# Antibody mutations against a TusA-like sulfurtransferase

The target is a TusA-like sulfurtransferase from Gammaproteobacteria.

Target sequence: MIETLTCDAELDARGLNCPLPLLKAKMELNRLASGAVLKVIATDAGSQRDFSTFARLSGHTLLHETAESGTYTYWLRKA

Starting antibody Fv, numbered sequentially along each chain: VH: EVQLVESGGGLVQPGGSLRLSCAASEFSISLSSMSWVRQAPGKGLEWVSVIYIFGSTEYADSVKGRFTISRDNSKNTLYLQMNSLRAEDTGVYYCARADSGRFDYWGQGTLVTVSS VL: DIQMTQSPSSLSASVGDRVTITCQASQDVRKFLNWYQQKPGKAPKLLIFDASNLQTGVPSRFSASGSGTDFTFTISSLQPEDIATYYCHQDWEAPWTFGQGTRLEIK

Predicted starting complex, target first:
Amino acid sequence: MIETLTCDAELDARGLNCPLPLLKAKMELNRLASGAVLKVIATDAGSQRDFSTFARLSGHTLLHETAESGTYTYWLRKA
Amino acid sequence: EVQLVESGGGLVQPGGSLRLSCAASEFSISLSSMSWVRQAPGKGLEWVSVIYIFGSTEYADSVKGRFTISRDNSKNTLYLQMNSLRAEDTGVYYCARADSGRFDYWGQGTLVTVSS
Amino acid sequence: DIQMTQSPSSLSASVGDRVTITCQASQDVRKFLNWYQQKPGKAPKLLIFDASNLQTGVPSRFSASGSGTDFTFTISSLQPEDIATYYCHQDWEAPWTFGQGTRLEIK
Repeated sequence: MIETLTCDAELDARGLNCPLPLLKAKMELNRLASGAVLKVIATDAGSQRDFSTFARLSGHTLLHETAESGTYTYWLRKA
Repeated sequence: EVQLVESGGGLVQPGGSLRLSCAASEFSISLSSMSWVRQAPGKGLEWVSVIYIFGSTEYADSVKGRFTISRDNSKNTLYLQMNSLRAEDTGVYYCARADSGRFDYWGQGTLVTVSS
Repeated sequence: DIQMTQSPSSLSASVGDRVTITCQASQDVRKFLNWYQQKPGKAPKLLIFDASNLQTGVPSRFSASGSGTDFTFTISSLQPEDIATYYCHQDWEAPWTFGQGTRLEIK
């Protein structure tokens, strides 16, 4: 549980419309080593579906997500 | 303005194959998810397939193993390879941009008729 | 798979009437529910996305609400050009699915 709140890199995608938060997150994950955790912050609600689908199909792990007041945060572990 | 133009529909016998194309303009298909949606004559809409921005694909159960969605980013063109066609595959096939899952732009459709 | 059930299947109303169409999902789709209008011989047109957001260029007489499994689409004052078939569509999880459609006619 505590490990899902730590990260090795952070991507600020607030203000970006889908699919840009996902596209940028994919680019950042490509730069990371296996096991590293990327934190992504977004404001487009559609990012919820985008990151859920991406994790399921890519093999990366969505460790945790939060949604509060129009801000959506994701912790993804690189496969 | 965004435009999607389907082509490649026609009459084909059961068991045959057909390849549909969808030429996109005014946006890059490499930056969007793209989908095929079909409609049998007099019937409702049926989602067929999606290719996601990250390259993964998903299919309706009715077409899995027979249809393949793909794209050529350099030609800005989406494809649907349809093999082992059946009479129930008859319908109008629409290409749609599927940003955030919703279909905000649609082509005009191309008719596929599978008949003896 | 998530099944979408629309009600009613068809409906006839007078110009100026308030028209309501419902859509029920077999599983929670959060707010990932869209509404389309399709006129005969034409491609569908997106009217409402993410349960309640009006697509650009769509008249304000169209509205929708809901979340989870129960969704409602409303035309506040029916116009002659609203003759069409209306579809709900969930895009939360593939296979993405449409309702059966509601055919709307003017009396």

All structures and binding effects described here are computed predictions, and none has been measured.

## Step 1: VH Y52D, D99A and G101I

The predicted binding call for VH Y52D, D99A and G101I is a large loss against the starting design, our first parent. In the parent, VH Tyr52 lies against target helix residues Thr53 and Leu57, while VH Asp99 and Gly101 only graze target Pro19 and Arg49, respectively. The variant has no reliable pose. A short, charged aspartate is probably a poor substitute for a ring beside leucine, but any of the three mutations could contribute.

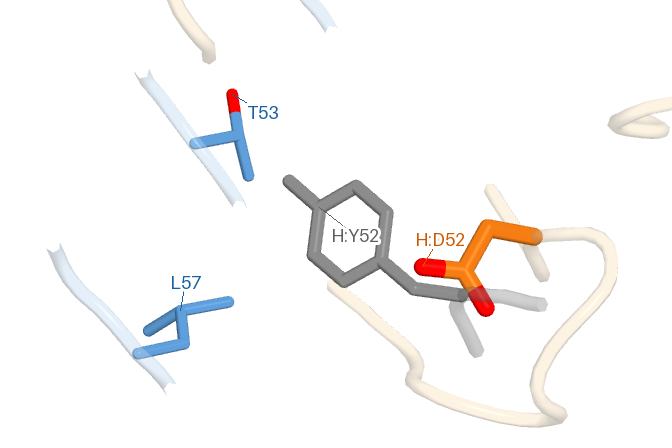
VH Y52D beside target Thr53 and Leu57, with the old side chain in gray, the new one in orange and target residues in blue. Dashes in these pictures mark polar contacts in a single prediction; a bond that most other predictions lack is treated as absent in the text.

## Step 2: VL D91R

VL D91R, when placed in the parent, shifts predicted binding sharply for the worse. VL Asp91, in CDR-L3, forms a salt bridge and a backbone hydrogen bond with target Arg49. With arginine there, the complex cannot be modelled confidently. The likely cause is charge reversal, which would put a bulky positive group next to another.

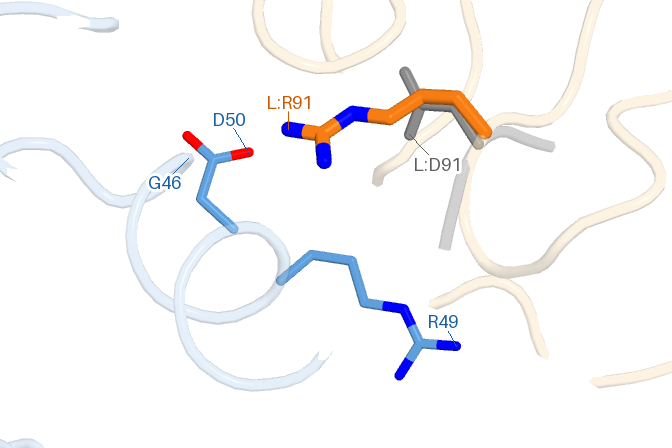
VL D91R with target Gly46, Arg49 and Asp50.

## Step 3: VH D99K and VL K31I

Against the parent, the variant with VH D99K and VL K31I wins on predicted affinity. VH Asp99 brushes target Pro19, whereas the new lysine has no stable target contact. In CDR-L1, VL Lys31 makes no lasting contact, but isoleucine just reaches target Ala45, a suitable nonpolar neighbor. These small differences cannot tell us which mutation helps. Both carry forward into the new parent.

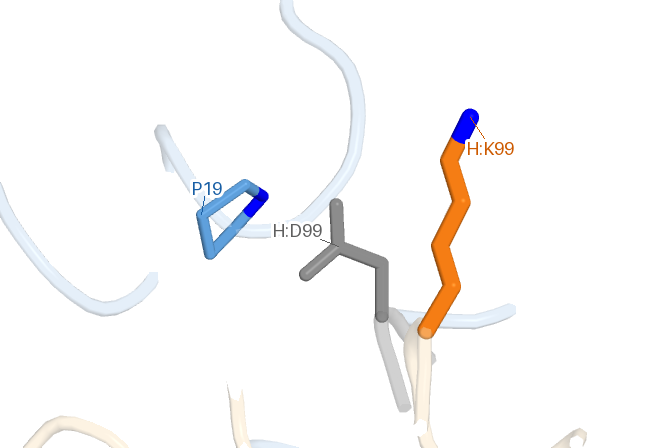
VH D99K near target Pro19.

## Step 4: VL I31N

The computed binding call for VL I31N is a loss. Asparagine gives up the light touch of VL Ile31 on target Ala45, and neighboring VL Phe32 loses its packing on that alanine too. This suggests that isoleucine supports a small hydrophobic patch that a polar amide does not maintain. The parent stays.

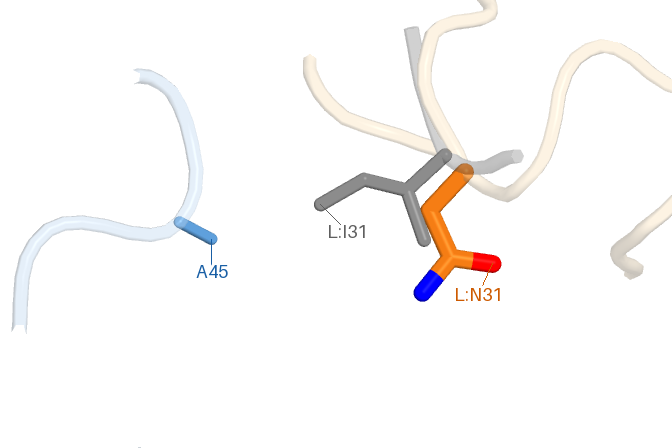
VL I31N near target Ala45.

## Step 5: VL R30G and F32M

VL R30G and F32M together shift modelled binding strongly in the unfavorable direction. In the parent, VL Arg30 hydrogen-bonds to target Gln48 and forms a salt bridge with Glu65, on a target strand. VL Phe32 covers target Ala45, Gly46, Gln48 and Arg49. No trustworthy pose emerges for the variant. Glycine removes the charged side chain and methionine replaces a flat ring with a flexible chain, so either could be costly.

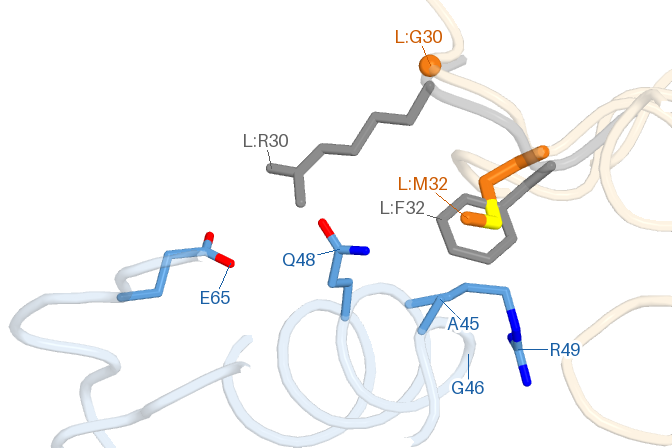
VL R30G and F32M, overlaid on the parent's pose, with target Ala45, Gly46, Gln48, Arg49 and Glu65.

## Step 6: VH L31F, Y52V and I53V

The variant with VH L31F, Y52V and I53V loses heavily on predicted affinity. In the parent, VH Leu31 skims target Pro19, VH Tyr52 rests on target Thr53 and Leu57, and VH Ile53 meets target Leu22 and Leu23. The variant's placement is uncertain. Both valines are hydrophobic but may be too short to fill the space, and the larger phenylalanine could also interfere.

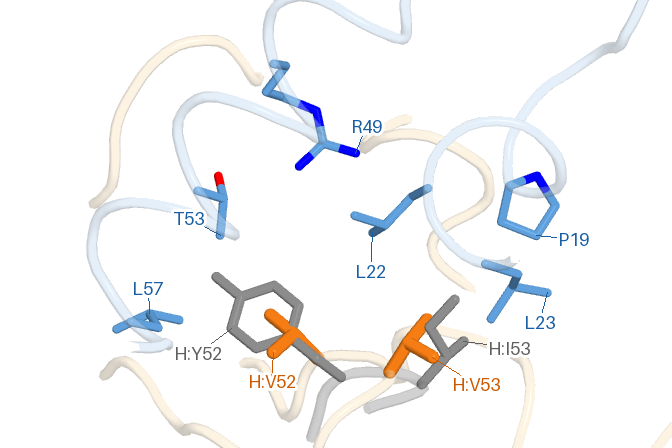
VH Y52V and I53V with target Pro19, Leu22, Leu23, Arg49, Thr53 and Leu57.

## Step 7: VH Y52R and VL I31V

For VH Y52R with VL I31V, the predicted call is a large loss. VH Arg52 keeps the tyrosine's contact with target Thr53, but loses Leu57 and brings positive charge close to target Arg56. VH Phe54 picks up target Leu23 from VH Ile53 while leaving target Phe54 and Leu57. VL Val31 no longer reaches target Ala45. Repulsion and poorer packing are plausible causes, though the two mutations are not separated.

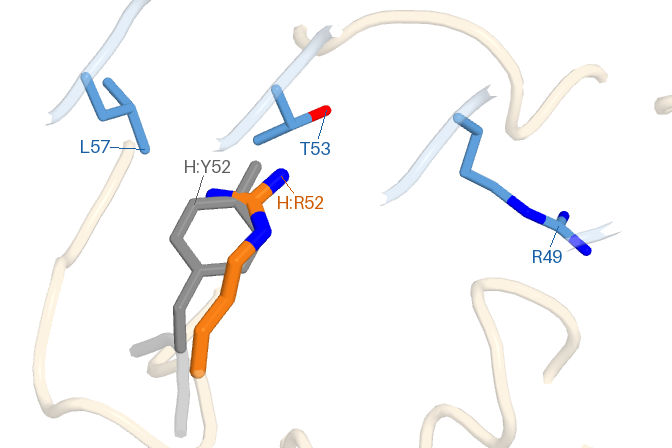
VH Y52R with target Arg49, Thr53 and Leu57.

## Step 8: VL I31P

Placed in the parent, VL I31P shifts computed binding unfavorably. Proline loses the isoleucine's touch on target Ala45. Elsewhere, VL Asp50 gains a salt bridge to target Arg49 and VL Asp91 packs against that arginine, yet the design still fares worse. Like asparagine and valine, proline makes no steady contact here, so reach may matter as well as nonpolar character.

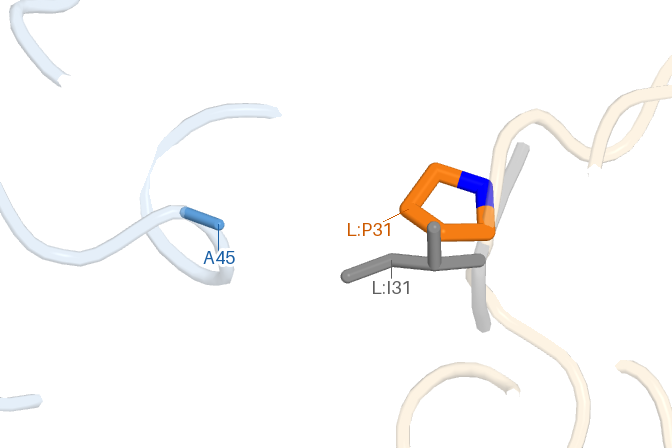
VL I31P near target Ala45.

## Step 9: VH S56T and VL R30Y

Against the parent, the VH S56T and VL R30Y variant loses by a wide margin on predicted affinity. VH Ser56 sits against target Leu57, and VL Arg30 engages target Gln48 and Glu65. The variant yields no dependable pose. Tyrosine cannot form the salt bridge, which makes it the more obvious suspect, although threonine's extra methyl group is not tested alone.

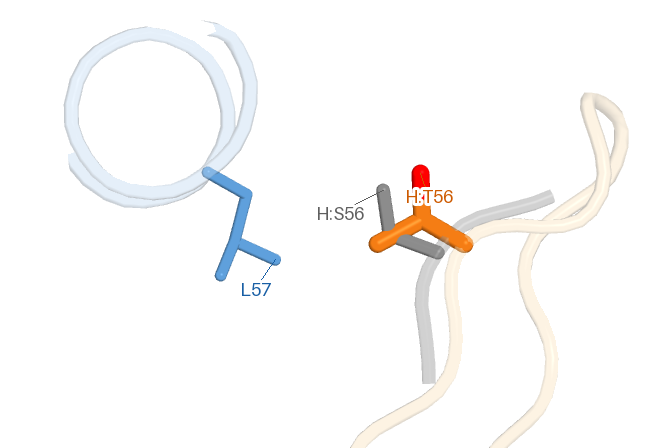
VH S56T, overlaid on the parent's pose, beside target Leu57.

## Step 10: VH S56P, VH S100H and VL I31N

The modelled binding call for VH S56P, VH S100H and VL I31N is a loss. VH Pro56 still contacts target Leu57. In CDR-H3, histidine keeps VH Ser100's packing on target Cys18 but loses its hydrogen bonds to target Arg49 and Asp50. VL Asn31 and Phe32 again miss target Ala45, and VH Ile53 leaves target Leu23. Since I31N is unfavorable alone, we cannot tell what the VH mutations add.

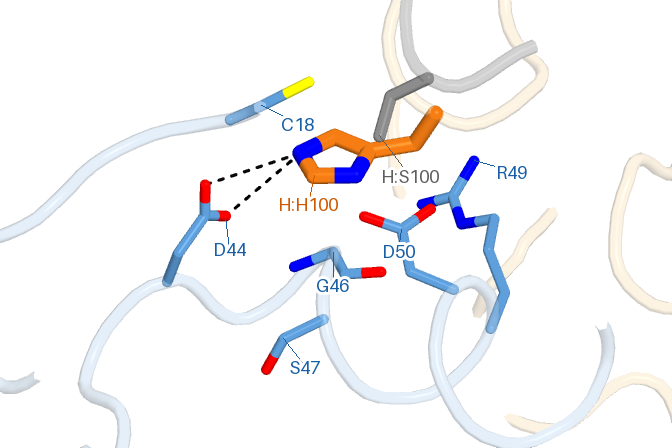
VH S100H with target Cys18, Asp44, Gly46, Ser47, Arg49 and Asp50.

## Step 11: VH S56R, VH S100R and VL R30M

VH S56R, VH S100R and VL R30M move predicted binding far in the unfavorable direction, and the model finds no convincing pose. The mutations alter the residue against target Leu57, put a long cation where serine hydrogen-bonds to target Arg49 and Asp50, and remove the charge paired with target Glu65. Crowding, repulsion and the missing salt bridge could all contribute.

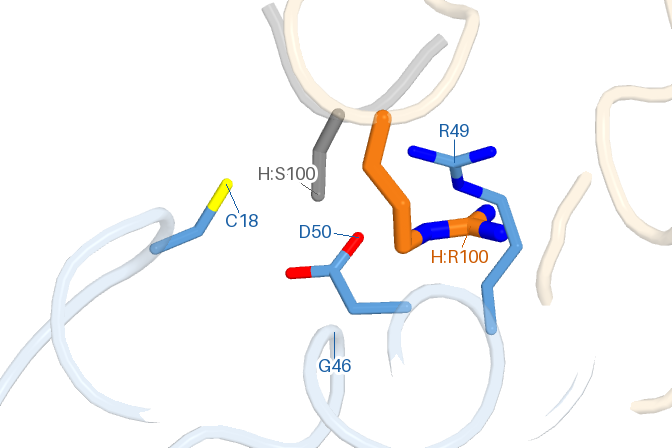
VH S100R, overlaid on the parent's pose, with target Cys18, Gly46, Arg49 and Asp50.

## Step 12: VL A94F

The VL A94F variant loses badly to the parent on computed affinity. VL Ala94, in CDR-L3, only grazes target Arg56. With phenylalanine, the antibody adopts a different pose, in which the ring lies against target Ala33. The original arrangement may have no room for so large a side chain.

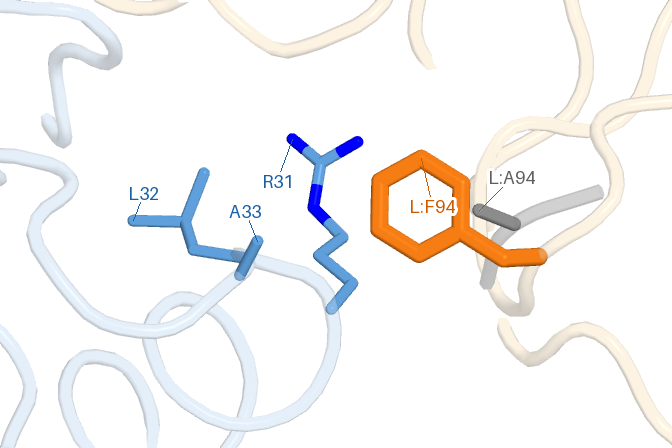
VL A94F, with the parent overlaid on the variant's pose, beside target Arg31, Leu32 and Ala33.

## Step 13: VH S56E

The predicted binding call for VH S56E is a gain. Glutamate packs against target Leu57 as serine does, while VH Phe54 trades target Leu57 for Leu23. A negative charge may suit the neighborhood of target Arg56, but no new salt bridge appears, so the contacts leave the gain largely unexplained. This variant becomes the parent.

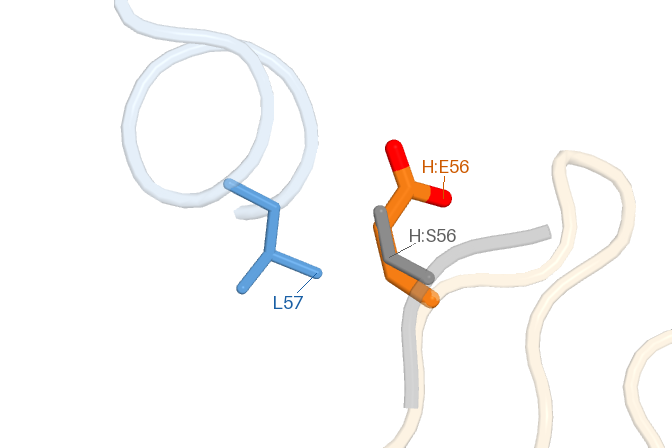
VH S56E beside target Leu57.

## Step 14: VH F54M

VH F54M, placed in the new parent, shifts modelled binding unfavorably. VH Phe54, in CDR-H2, packs against target helix residues Leu22, Leu23, Lys26 and Phe54. Methionine keeps all but target Phe54. VH Ile53 also moves from target Leu23 to Pro19, and VL Trp92 gains target Ser52. The result suggests that an aromatic ring fills this site better than a flexible hydrophobic chain.

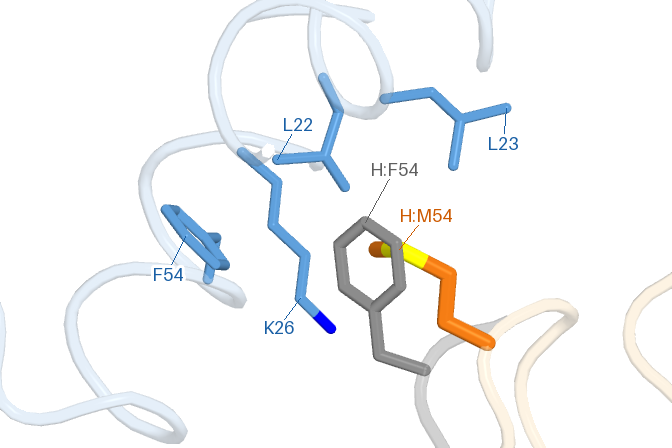
VH F54M with target Leu22, Leu23, Lys26 and Phe54.

## Step 15: VL F32M and D91G

Against the parent, the VL F32M and D91G variant loses heavily on predicted affinity. Methionine keeps the phenylalanine's contact with target Gln48 but loses Ala45 and Gly46. VL Asp91 only lightly touches target Arg49 in this parent; glycine makes a backbone hydrogen bond to it, while VH Ser100 loses its own. Added VH contacts with target Cys18 and Pro19 do not compensate. Both the missing ring and the missing charge may matter.

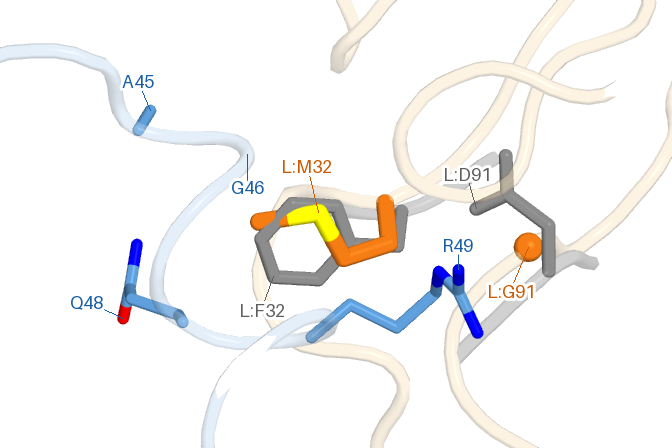
VL F32M and D91G with target Ala45, Gly46, Gln48 and Arg49.

## Step 16: VH F54A, VH S100K and VL W96Y

The computed call for VH F54A, VH S100K and VL W96Y is a loss. Alanine gives up the ring's packing and merely brushes target Lys26. VH Lys100 keeps the backbone hydrogen bond to target Arg49 and exchanges serine's bond to target Asp50 for a salt bridge with Asp44. VL Tyr96 grazes target Thr53 and Arg56, where tryptophan has no steady contact. Lost hydrophobic packing probably outweighs these additions, in keeping with F54M.

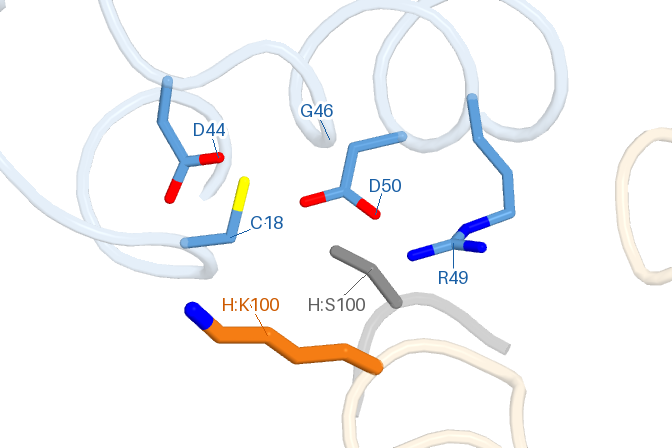
VH S100K with target Cys18, Asp44, Gly46, Arg49 and Asp50.

## Step 17: VH S33Y, E58D and R102Y

VH S33Y, E58D and R102Y together shift predicted binding favorably. VH Ser33 has no stable target contact, but the longer tyrosine hydrogen-bonds to target Asp50. VH Asp58 keeps glutamate's salt bridge to target Arg56, though not its packing on Leu57. VH Tyr102 lightly touches target Arg49, replacing an arginine that makes no steady contact, and VL Trp92 gains target Ser52. The new hydrogen bond and the removal of a positive charge could both help. All three mutations are kept.

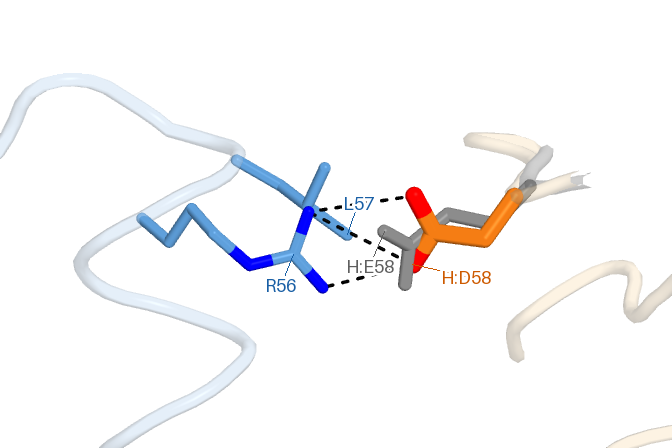
VH E58D with target Arg56 and Leu57.

## What this target wants from a binder

The best design is the step 17 variant, carrying VH S33Y, S56E, E58D, D99K and R102Y with VL K31I. Its interface is modelled confidently, and it is predicted to bind far better than the starting design.

Final sequence: VH: EVQLVESGGGLVQPGGSLRLSCAASEFSISLSYMSWVRQAPGKGLEWVSVIYIFGETDYADSVKGRFTISRDNSKNTLYLQMNSLRAEDTGVYYCARAKSGYFDYWGQGTLVTVSS VL: DIQMTQSPSSLSASVGDRVTITCQASQDVRIFLNWYQQKPGKAPKLLIFDASNLQTGVPSRFSASGSGTDFTFTISSLQPEDIATYYCHQDWEAPWTFGQGTRLEIK

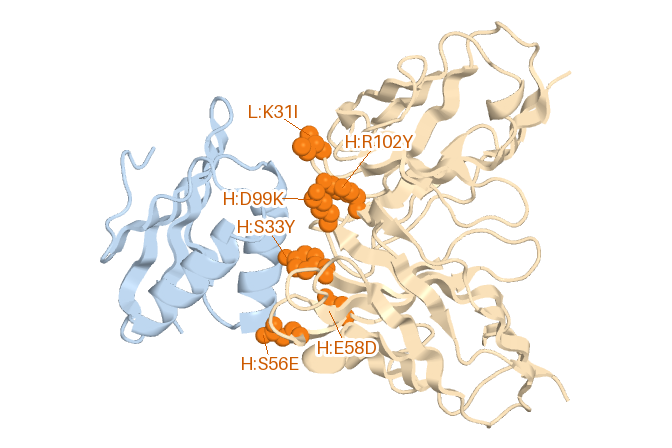
The whole final complex, with the target in pale blue, the antibody in pale orange and side chains that differ from the start as orange spheres.

On the target's hydrophobic helical surface, the predictions favor aromatic rings: VH Phe54 against Leu22, Leu23, Lys26 and Phe54, and VH Tyr52 against Thr53 and Leu57. They also favor VL Phe32 over target Ala45 and Gly46, with isoleucine beside it at VL 31.

At the target's charged residues, they favor complementary partners. Target Arg49 pairs with VL Asp50 and Asp91 and is flanked by VL Phe32 and Trp92. Target Arg56 takes an acid at VH 58, and target Glu65 pairs with VL Arg30. Hydroxyl-bearing VH Tyr33 and Ser100 suit target Asp50, and glutamate is preferred to serine at VH 56.

Single mutations give the firmest warnings: the predictions disfavor arginine at VL 91, a bulky ring at VL 94, methionine at VH 54, and asparagine or proline at VL 31. Combined mutations suggest, less directly, keeping VH Tyr52, VH Ser100, VL Arg30 and VL Phe32, and avoiding new positive charge close to the target's arginines.